Substitutions in an antibody Fv modelled against a Nitrospinota cytochrome P460 domain-containing protein

Target (possibly one domain of the protein): MNKINATTLALIFAFFSTFGATAFAQGPKDGELKFPANYEEFPRFLNGIQKPKHVRDLFINPTGNTGRAGKLLPDGTILVMEIYNAKLDADGNAIKRPDGKNTKDNLAKIYVMQKGKDWGKNAPAGLKTGDWIFSAFSPDGQPIKVDYSACRSCHLPLDDKDFVHRYNEFFNKRDNRN

Starting Fv: VH: DVQLQESGPSLVKPSQTLSLTCSVTGDSIGDEIWSWIRKFPGNRLEYMGYVDDEDEASYNPSLKSRISITRDTSKNQYYLDLNSVTTEDTATYYCANFMGDYWGQGTLVTVSA VL: DIVLTQSPATLSVTPGNSVSLSCRASQSVDAITHWYQQKSHESPRLLIKYASTLESGIPSRFSGSGSGTDFTLSINSVETEDFGMYFCQQIYGKYVTFGGGTKLEIK

Modelled complex:
């Protein structure tokens, strides 16, 4: 459902109907992204982002990884965030590694951002973050319900960074810059 | 259980710098955007500005020449510095996250000779 | 720059009656609109987000509506704990502004 060949769909409708059909170029809405099943093979965006009781690993697909610092990421970019629970002690505090970082436990959920040409028209009013669309998944790739308006709100102030948190950190690390 | 707490002086003399600290507990400040807001006598709110997840700030244009908002993720704190204050800067100052669902208690700062 | 005009400046109401508070933007932009309550000696409290979404923990007698330049906060059957200040806020990219507020007071 996330990517539809407009030519193929137009031919299907023409075969079954006399309607003059505009190609299906609408793009997905939030929650409608296809799970990127091979995302673990993607280049890493950033690793081991620390939260009090979580660890996040971020991936960027090869298309997105062609992006240049200071520019919009290309259409077709997929960003994937794995959210791991941290191991907790009996008191509910995160168990730290010798380097002070949380120890990963189980994967809790996966968030996905993906952009395509003009997909931003599908954003809720007041919440357009360029052409990005958002979806969330369980660890086994099944869609889960989340409040996408909250997600979008946190990204809105970052228009100079193509609405991506840690945008400069990624490019600094990828390009061996400080 | 995110909590925010403002701290700093309650009295500042004209022409000095007003410096406030917001201490955050219950979550890391590192991946969220953090704001300062003030309420004047007469109940008018003014959004002062924010600092983002990479230490970049955005300021109310009326304050841009005098304001600095910074953070220290190792202390889980962020800060307001407002230079060259006048009596018109007397207000209750609040820290809050950008989404506006967590606020500090507010701290009254009086600017008086 | 967007200016948010709230009206009326003061609204006197008998508990049990319903009220509507207005917030008008000087121009229509693709912006987020929030509503806050501030009681005496308290911090602002988020009531309504995205013009019409009730914040968790806020009583259902509060509701929000509107789009473009005209936004409304409604309180059905005002209770004594509802008296205080009400502010609208708009967020447009990096820019954040508050309305001037409406004082809700006992009639």
């Amino acid at each position: 459902m996330n990517k539809i060949n407009a030519t193929t769909l137009a031919l299907i409708f023409a075969f079954f109907s006399t309607f003059g059909a505009t190609a299906f170029a609408q793009g997905p809405k939030d929650g409608e992204l296809k799970f990127p099943a091979n995302y673990e093979e993607f280049p890493r965006f950033l690793n081991g982002i620390q939260k009090p009781k979580h660890v996040r690993d971020l991936f960027i697909n090869p298309t997105g990884n062609t992006g240049r610092a200071g520019k919009l990421l290309p259409d077709g970019t997929i960003l994937v965030m794995e959210i791991y629970n941290a191991k907790l002690d009996a008191d509910g505090n995160a168990i730290k590694r010798p380097d002070g970082k949380n120890t990963k436990d189980n994967l809790a959920k996966i968030y996905v951002m993906q952009k395509g040409k003009d997909w931003g028209k599908n954003a809720p009013a007041g919440l357009k973050t360029g052409d990005w669309i958002f979806s969330a998944f369980s660890p086994d790739g099944q869609p889960i319900k989340v409040d996408y308006s909250a997600c979008r709100s946190c990204h809105l102030p970052l228009d100079d960074k193509d609405f991506v948190h840690r945008y400069n950190e990624f490019f600094n690390k990828r390009d061996n810059r400080n | 259980d995110v909590q925010l707490q403002e701290s700093g002086p309650s009295l500042v003399k004209p022409s000095q710098t007003l410096s406030l600290t917001c201490s955050v507990t219950g979550d890391s400040i590192g991946d969220e955007i953090w704001s300062w807001i003030r309420k004047f006598p007469g109940n008018r709110l003014e959004y002062m500005g924010y600092v983002d997840d990479e230490d970049e700030a955005s300021y109310n244009p009326s304050l841009k020449s005098r304001i600095s908002i910074t953070r220290d993720t190792s202390k889980n704190q962020y800060y307001l510095d407002l230079n060259s204050v006048t009596t018109e800067d007397t207000a209750t100052y609040y820290c809050a996250n950008f989404m506006g669902d967590y606020w500090g208690q507010g701290t009254l700062v009086t600017v008086s000779a | 720059d967007i200016v948010l005009t709230q009206s009326p400046a003061t609204l006197s109401v008998t508990p049990g009656n319903s009220v509507s508070l207005s917030c008008r933007a000087s121009q229509s932009v693709d912006a987020i609109t929030h509503w806050y309550q501030q009681k005496s000696h308290e911090s602002p409290r988020l009531l309504i987000k995205y013009a019409s979404t009730l914040e968790s923990g806020i009583p259902s007698r509060f509701s929000g509506s509107g789009s473009g330049t005209d936004f409304t906060l409604s309180i059905n059957s005002v209770e004594t704990e509802d008296f205080g200040m009400y502010f609208c806020q708009q967020i447009y990219g990096k820019y954040v502004t508050f309305g001037g507020g409406t004082k809700l007071e006992i009639k």

Binder residues are marked HC (heavy chain) or LC (light chain) and numbered sequentially along each chain; unmarked residues belong to the target. The site centred on a short helix (S149 to L156) and the following loop, which carries P157, the acidic D159 and D160, and the basic K161. It was flanked by G126 and L127, by H165 to E169, and by K51. All structures and effects were computed, and none was measured experimentally. Each candidate was compared with the parent sequence, the best design up to that point.

1. The LC G93L variant was predicted to bind far more tightly than the starting Fv. Glycine at this CDR-L3 position had only grazed L156 and P157, whereas leucine packed against D159 and F163, probably filling unused space beside the aromatic ring. Nearby, LC I32 shifted from L156 toward G126, and LC K94 exchanged a hydrogen bond to P157 for packing. The candidate became the parent sequence.

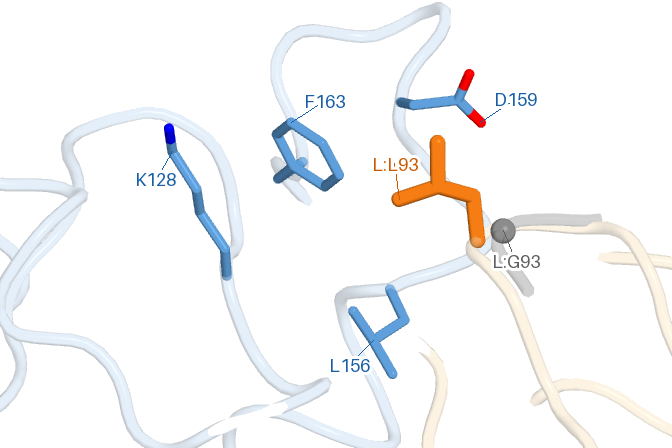
LC G93L with target K128, L156, D159 and F163; close-ups show the old side chain in gray, the new in orange and target residues in blue. Each close-up shows one of several predicted models, with close polar atoms joined by dashes; the text goes by what most predictions agree on, which may be fewer bonds.

2. LC I32L was expected to weaken binding greatly. The CDR-L1 isoleucine had rested on G126 and L127, but with leucine the complex could not be modelled reliably. The two residues are isomers, so branching may matter here, although no contacts were available to test this. The parent sequence was kept.

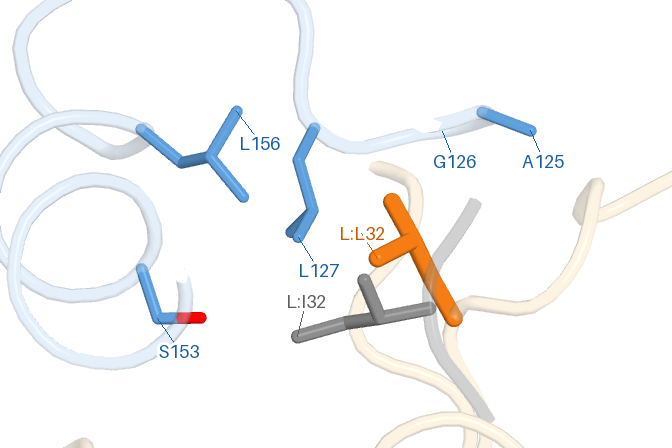
LC I32L with target A125, G126, L127, S153 and L156.

3. In the model, LC Y50F/L93F bound about as tightly as the parent sequence. In CDR-L2, LC F50 still lay against L127 and S149 and also packed on S153, but lacked the tyrosine's hydrogen bonds to S153 and the S149 backbone. LC F93 added L156 to the leucine's contacts. Either both changes were tolerated or they offset each other, and neither was retained.

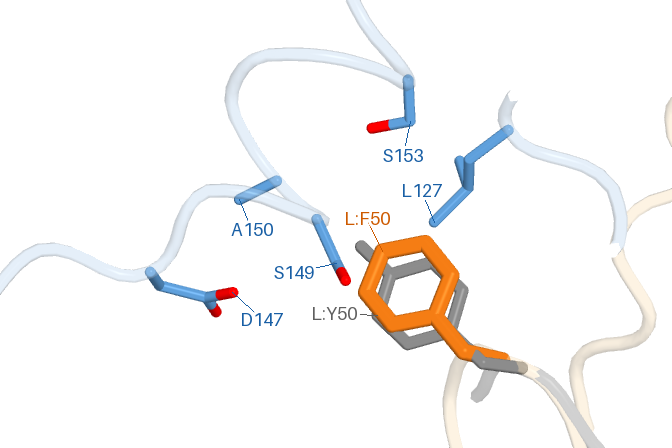
LC Y50F with target L127, D147, S149, A150 and S153.

4. LC Y50K weakened predicted binding. Lysine still reached L127 and S149 but made none of the tyrosine's hydrogen bonds, and the HC D53 salt bridge to K161 also disappeared. Since phenylalanine had lacked those hydrogen bonds too, the aromatic ring probably mattered more than the hydroxyl. Tyrosine was kept.

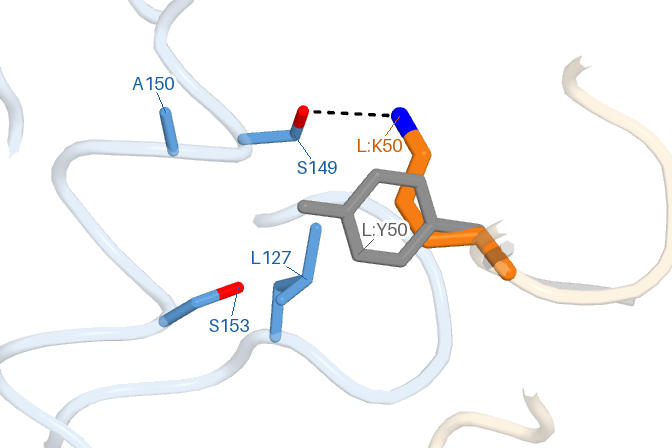
LC Y50K with target L127, S149, A150 and S153.

5. Adding HC F98W/LC K94R made computed binding tighter. In CDR-H3, tryptophan preserved the packing on P157 and hydrogen-bonded to the S153 backbone, which a phenylalanine side chain cannot do. Arginine, like lysine, packed on P157 and formed salt bridges with D159 and D160. The gain came despite losing the bonds from HC D53 to K161 and LC Y50 to S153, and could not be assigned to either substitution. Both entered the parent sequence.

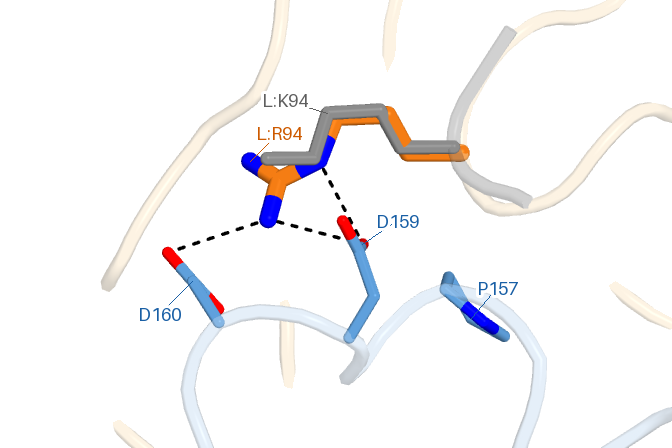
LC K94R with target P157, D159 and D160.

6. For HC G26P/LC L93I, predicted binding remained essentially unchanged. The CDR-H1 glycine had been marginally in contact with P52, and proline found no consistent partner. Isoleucine covered D159 and F163 as leucine had, suggesting some freedom in the shape of this hydrophobic side chain. Neither substitution was carried forward.

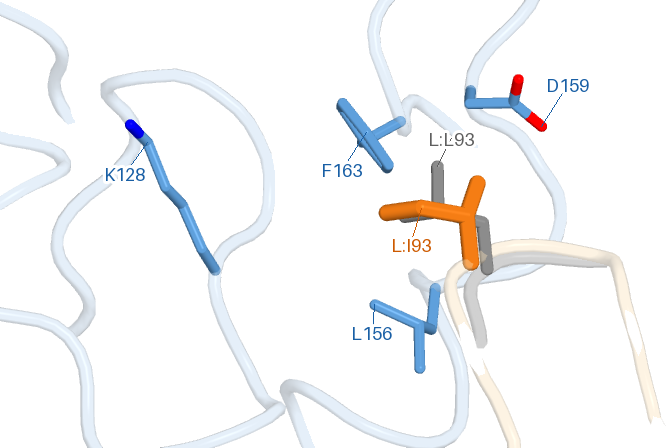
LC L93I with target K128, L156, D159 and F163.

7. The HC D31A/Y50F/E56D variant was predicted to bind more tightly than the parent sequence. Alanine gave up the aspartate's packing on K51, and HC F50 stayed on P157 without the tyrosine's hydrogen bond to its backbone. In CDR-H2, the shorter HC D56 kept the K161 salt bridge and packed against that lysine, losing a hydrogen bond to N168 but also an unfavorable approach to D160. Relief of that repulsion may have helped, though no substitution was tested alone. Elsewhere, HC D52 gained packing on L158 and LC Y50 regained its bond to S153. All three substitutions joined the parent sequence.

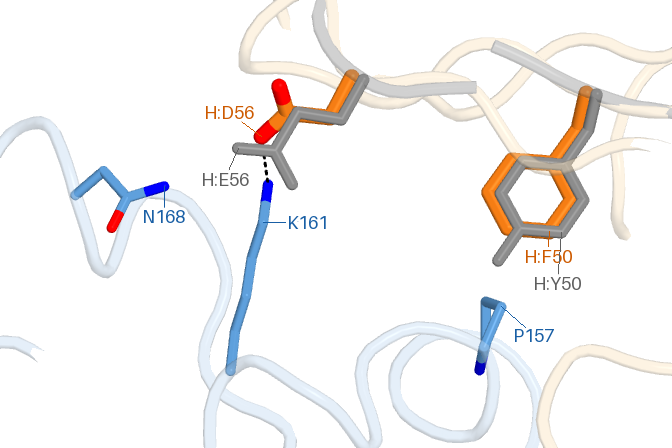
HC E56D and HC Y50F with target P157, K161 and N168.

8. HC D53E was expected to leave binding about the same. Glutamate preserved the hydrogen bond and packing with H165, and its extra length allowed it to pack on R166 and bond to that residue's backbone. The added contacts brought no evident benefit, and aspartate was kept.

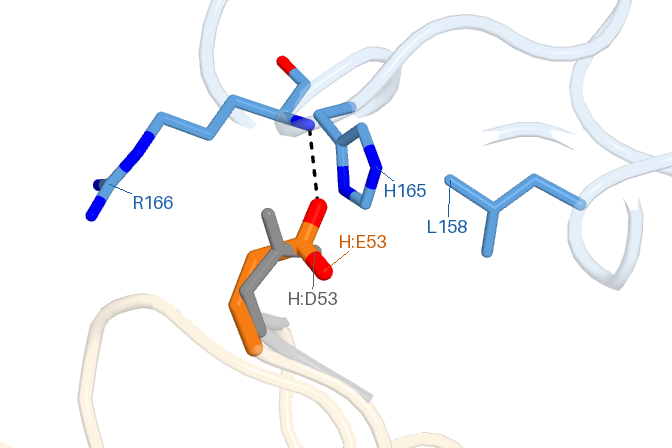
HC D53E with target L158, H165 and R166.

9. As modelled, HC F50Y/D52S and LC L93E together bound far less tightly than the parent sequence. HC Y50 restored the hydrogen bond to P157, but HC S52 lost the K161 salt bridge and most of the contact with L158. LC E93 no longer packed on D159 and F163, and set a negative charge beside D159. Either the lost salt bridge or the repulsion could have contributed. The candidate was dropped.

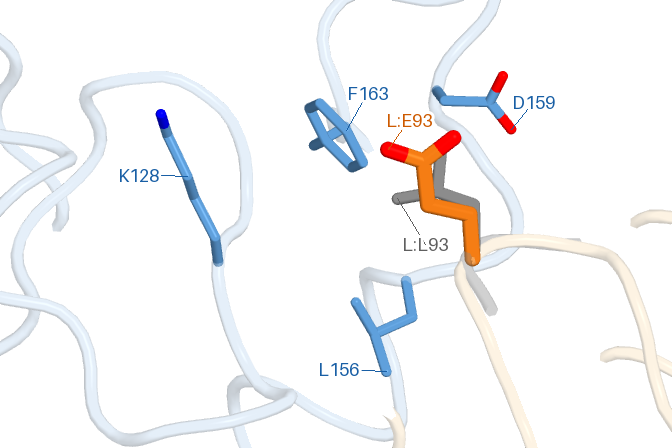
LC L93E with target K128, L156, D159 and F163.

10. LC D30E had no appreciable effect on predicted binding. The CDR-L1 aspartate had hydrogen-bonded to the G126 backbone, while glutamate merely brushed G126 and K128. That bond therefore seemed to contribute little. The parent sequence was unchanged.

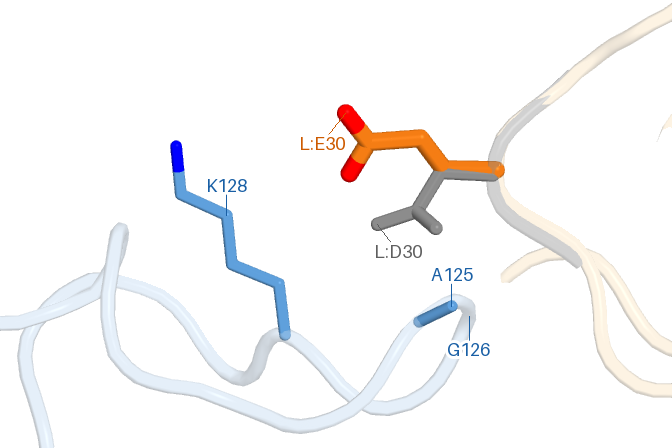
LC D30E with target A125, G126 and K128.

11. Introducing HC A31W/I33T/W98Y made little difference to computed binding. Where alanine had made only glancing contacts, HC W31 packed on I49, M81, H165 and R166, and its backbone bonded to H165. HC T33, however, touched P157 in place of L158 and H165. HC Y98 packed on L156 and P157 without the bond to S153, and the HC E32 salt bridge to K51 was lost. Gains and losses may have cancelled, and the substitutions were not retained.

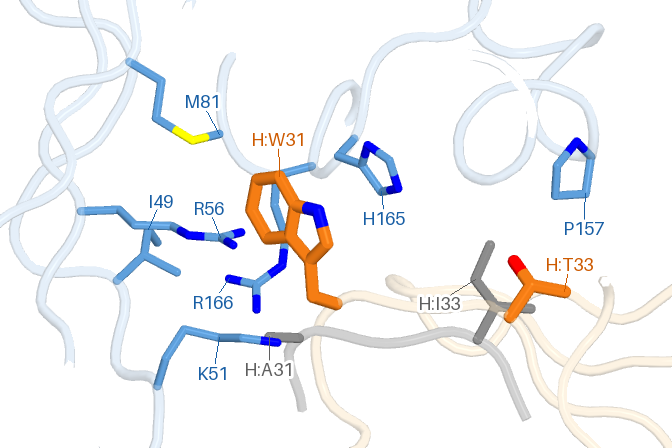
HC A31W and HC I33T with target I49, K51, R56, M81, P157, H165 and R166.

12. With HC I33V and LC I32V/R94F, predicted binding deteriorated sharply. HC V33 lost hold of L158 and H165, and LC V32 contacted S153 rather than G126 and L127. LC F94 lay against C154, without the arginine's salt bridges to D159 and D160. These changes suggested a displaced binder, with no single cause identifiable. The parent sequence was kept.

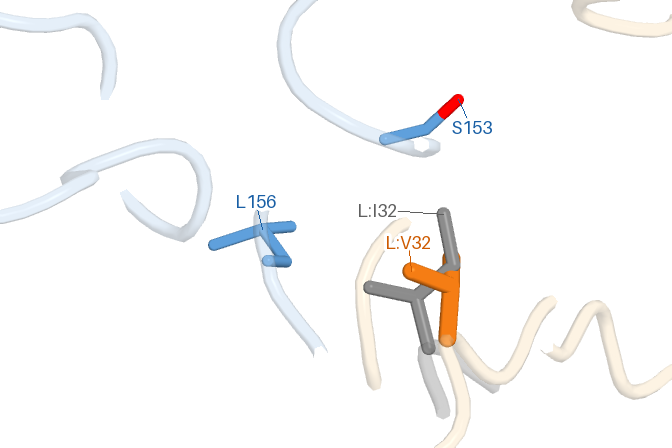
LC I32V with target S153 and L156, the old binder superposed on the new pose.

13. The LC L93I/R94Y variant was predicted to bind less tightly than the parent sequence. Isoleucine touched D159 but no longer F163. Tyrosine packed on P157 and D159 but, being uncharged, could not replace the salt bridges. As LC L93I had been tolerated in candidate 6, loss of the positive charge was the likelier cause. Neither substitution was adopted.

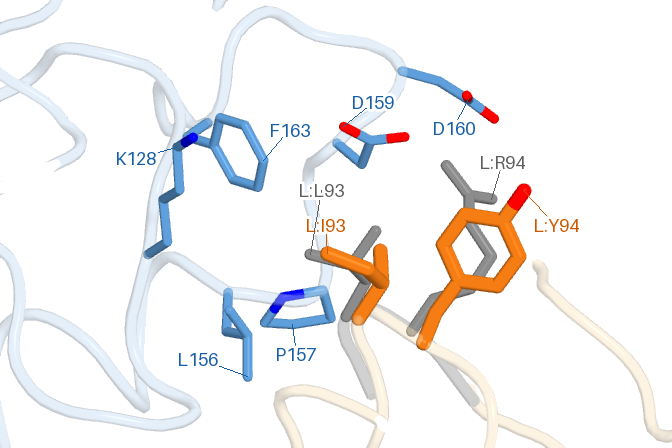
LC R94Y and LC L93I with target K128, L156, P157, D159, D160 and F163.

14. HC M99E was expected to leave binding roughly unchanged. The CDR-H3 methionine had lain along A150, S153 and C154 of the helix, whereas glutamate contacted only C154. Tolerance of both reduced packing and a new charge suggested an undemanding position. Methionine was kept.

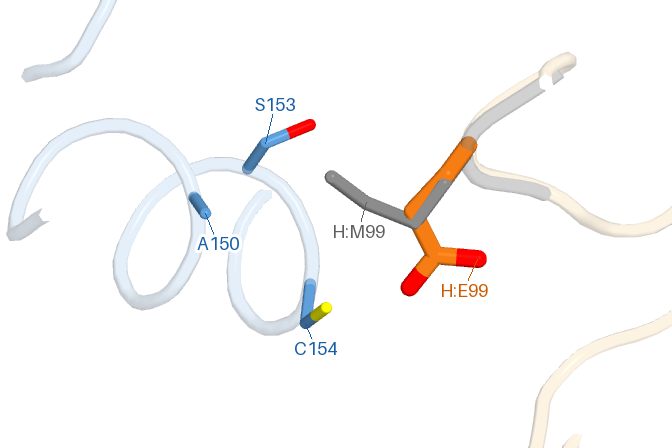
HC M99E with target A150, S153 and C154.

15. HC D56S/LC I91T was computed to bind far less tightly than the parent sequence. The aspartate had been paired with K161, while the CDR-L3 isoleucine had only skimmed L156. No reliable complex was obtained, so new contacts could not explain the result. Loss of the salt bridge was a plausible cause, but LC I91 might also have supported its own loop. The candidate was dropped.

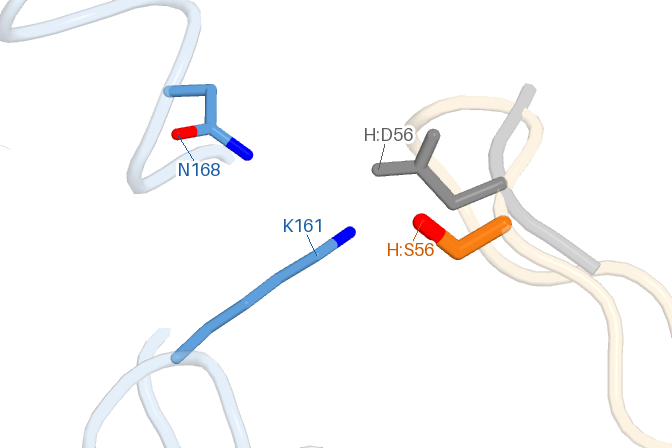
HC D56S with target K161 and N168.

16. HC M99F had no clear effect on predicted binding. Of the methionine's partners, phenylalanine retained only S153, while LC Y50 gained a hydrogen bond to the A150 backbone. As with glutamate, side-chain identity appeared to matter little here, and the parent sequence was kept.

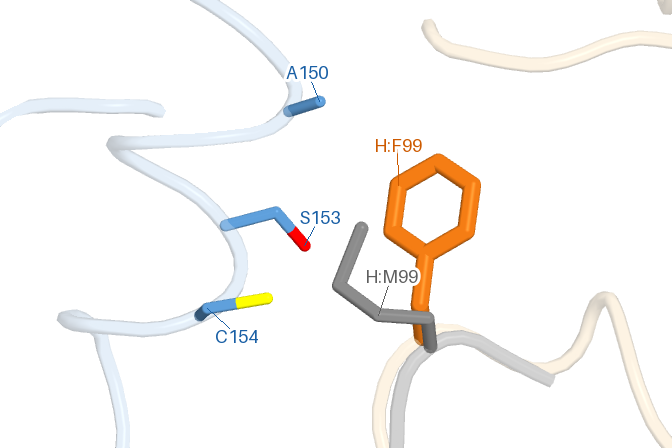
HC M99F with target A150, S153 and C154.

The best design was candidate 7, carrying HC D31A/Y50F/E56D/F98W and LC G93L/K94R. Its interface was modelled with confidence, and it was predicted to bind far more tightly than the starting Fv.

Final Fv: VH: DVQLQESGPSLVKPSQTLSLTCSVTGDSIGAEIWSWIRKFPGNRLEYMGFVDDEDDASYNPSLKSRISITRDTSKNQYYLDLNSVTTEDTATYYCANWMGDYWGQGTLVTVSA VL: DIVLTQSPATLSVTPGNSVSLSCRASQSVDAITHWYQQKSHESPRLLIKYASTLESGIPSRFSGSGSGTDFTLSINSVETEDFGMYFCQQIYLRYVTFGGGTKLEIK

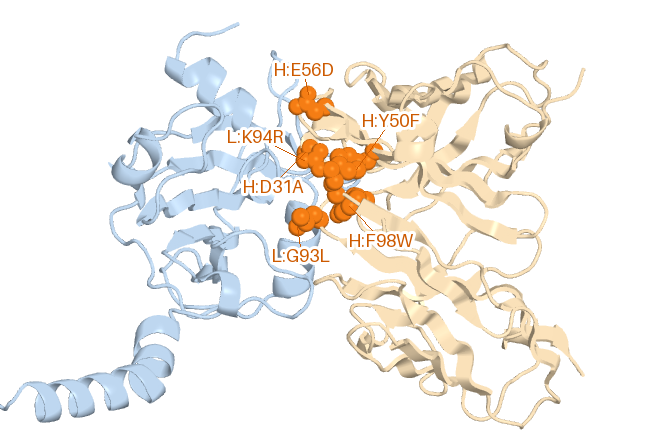
The final complex, with the target in pale blue, the binder in pale orange and side chains differing from the start as orange spheres.

The predictions favored a binder that matched the charges of the loop from P157 to K161 and covered the nonpolar surface around it. The clearest gain came from a hydrophobic side chain at LC 93, against D159 and F163. The best design also placed a positive residue at LC 94 beside D159 and D160, acids at HC 52, 54 and 56 around K161, and aromatic rings at HC 50 and 98 on P157. At the flanks, the models favored an aromatic residue at LC 50 over L127 and S149, and isoleucine at LC 32 against G126 and L127. HC 53, HC 99 and LC 30 accepted the alternatives tried without predicted benefit. The predictions argued against leucine at LC 32 and lysine at LC 50. Less certainly, because these changes came in combinations, they disfavored an acid at LC 93, an uncharged aromatic at LC 94, and serine at HC 52 or 56.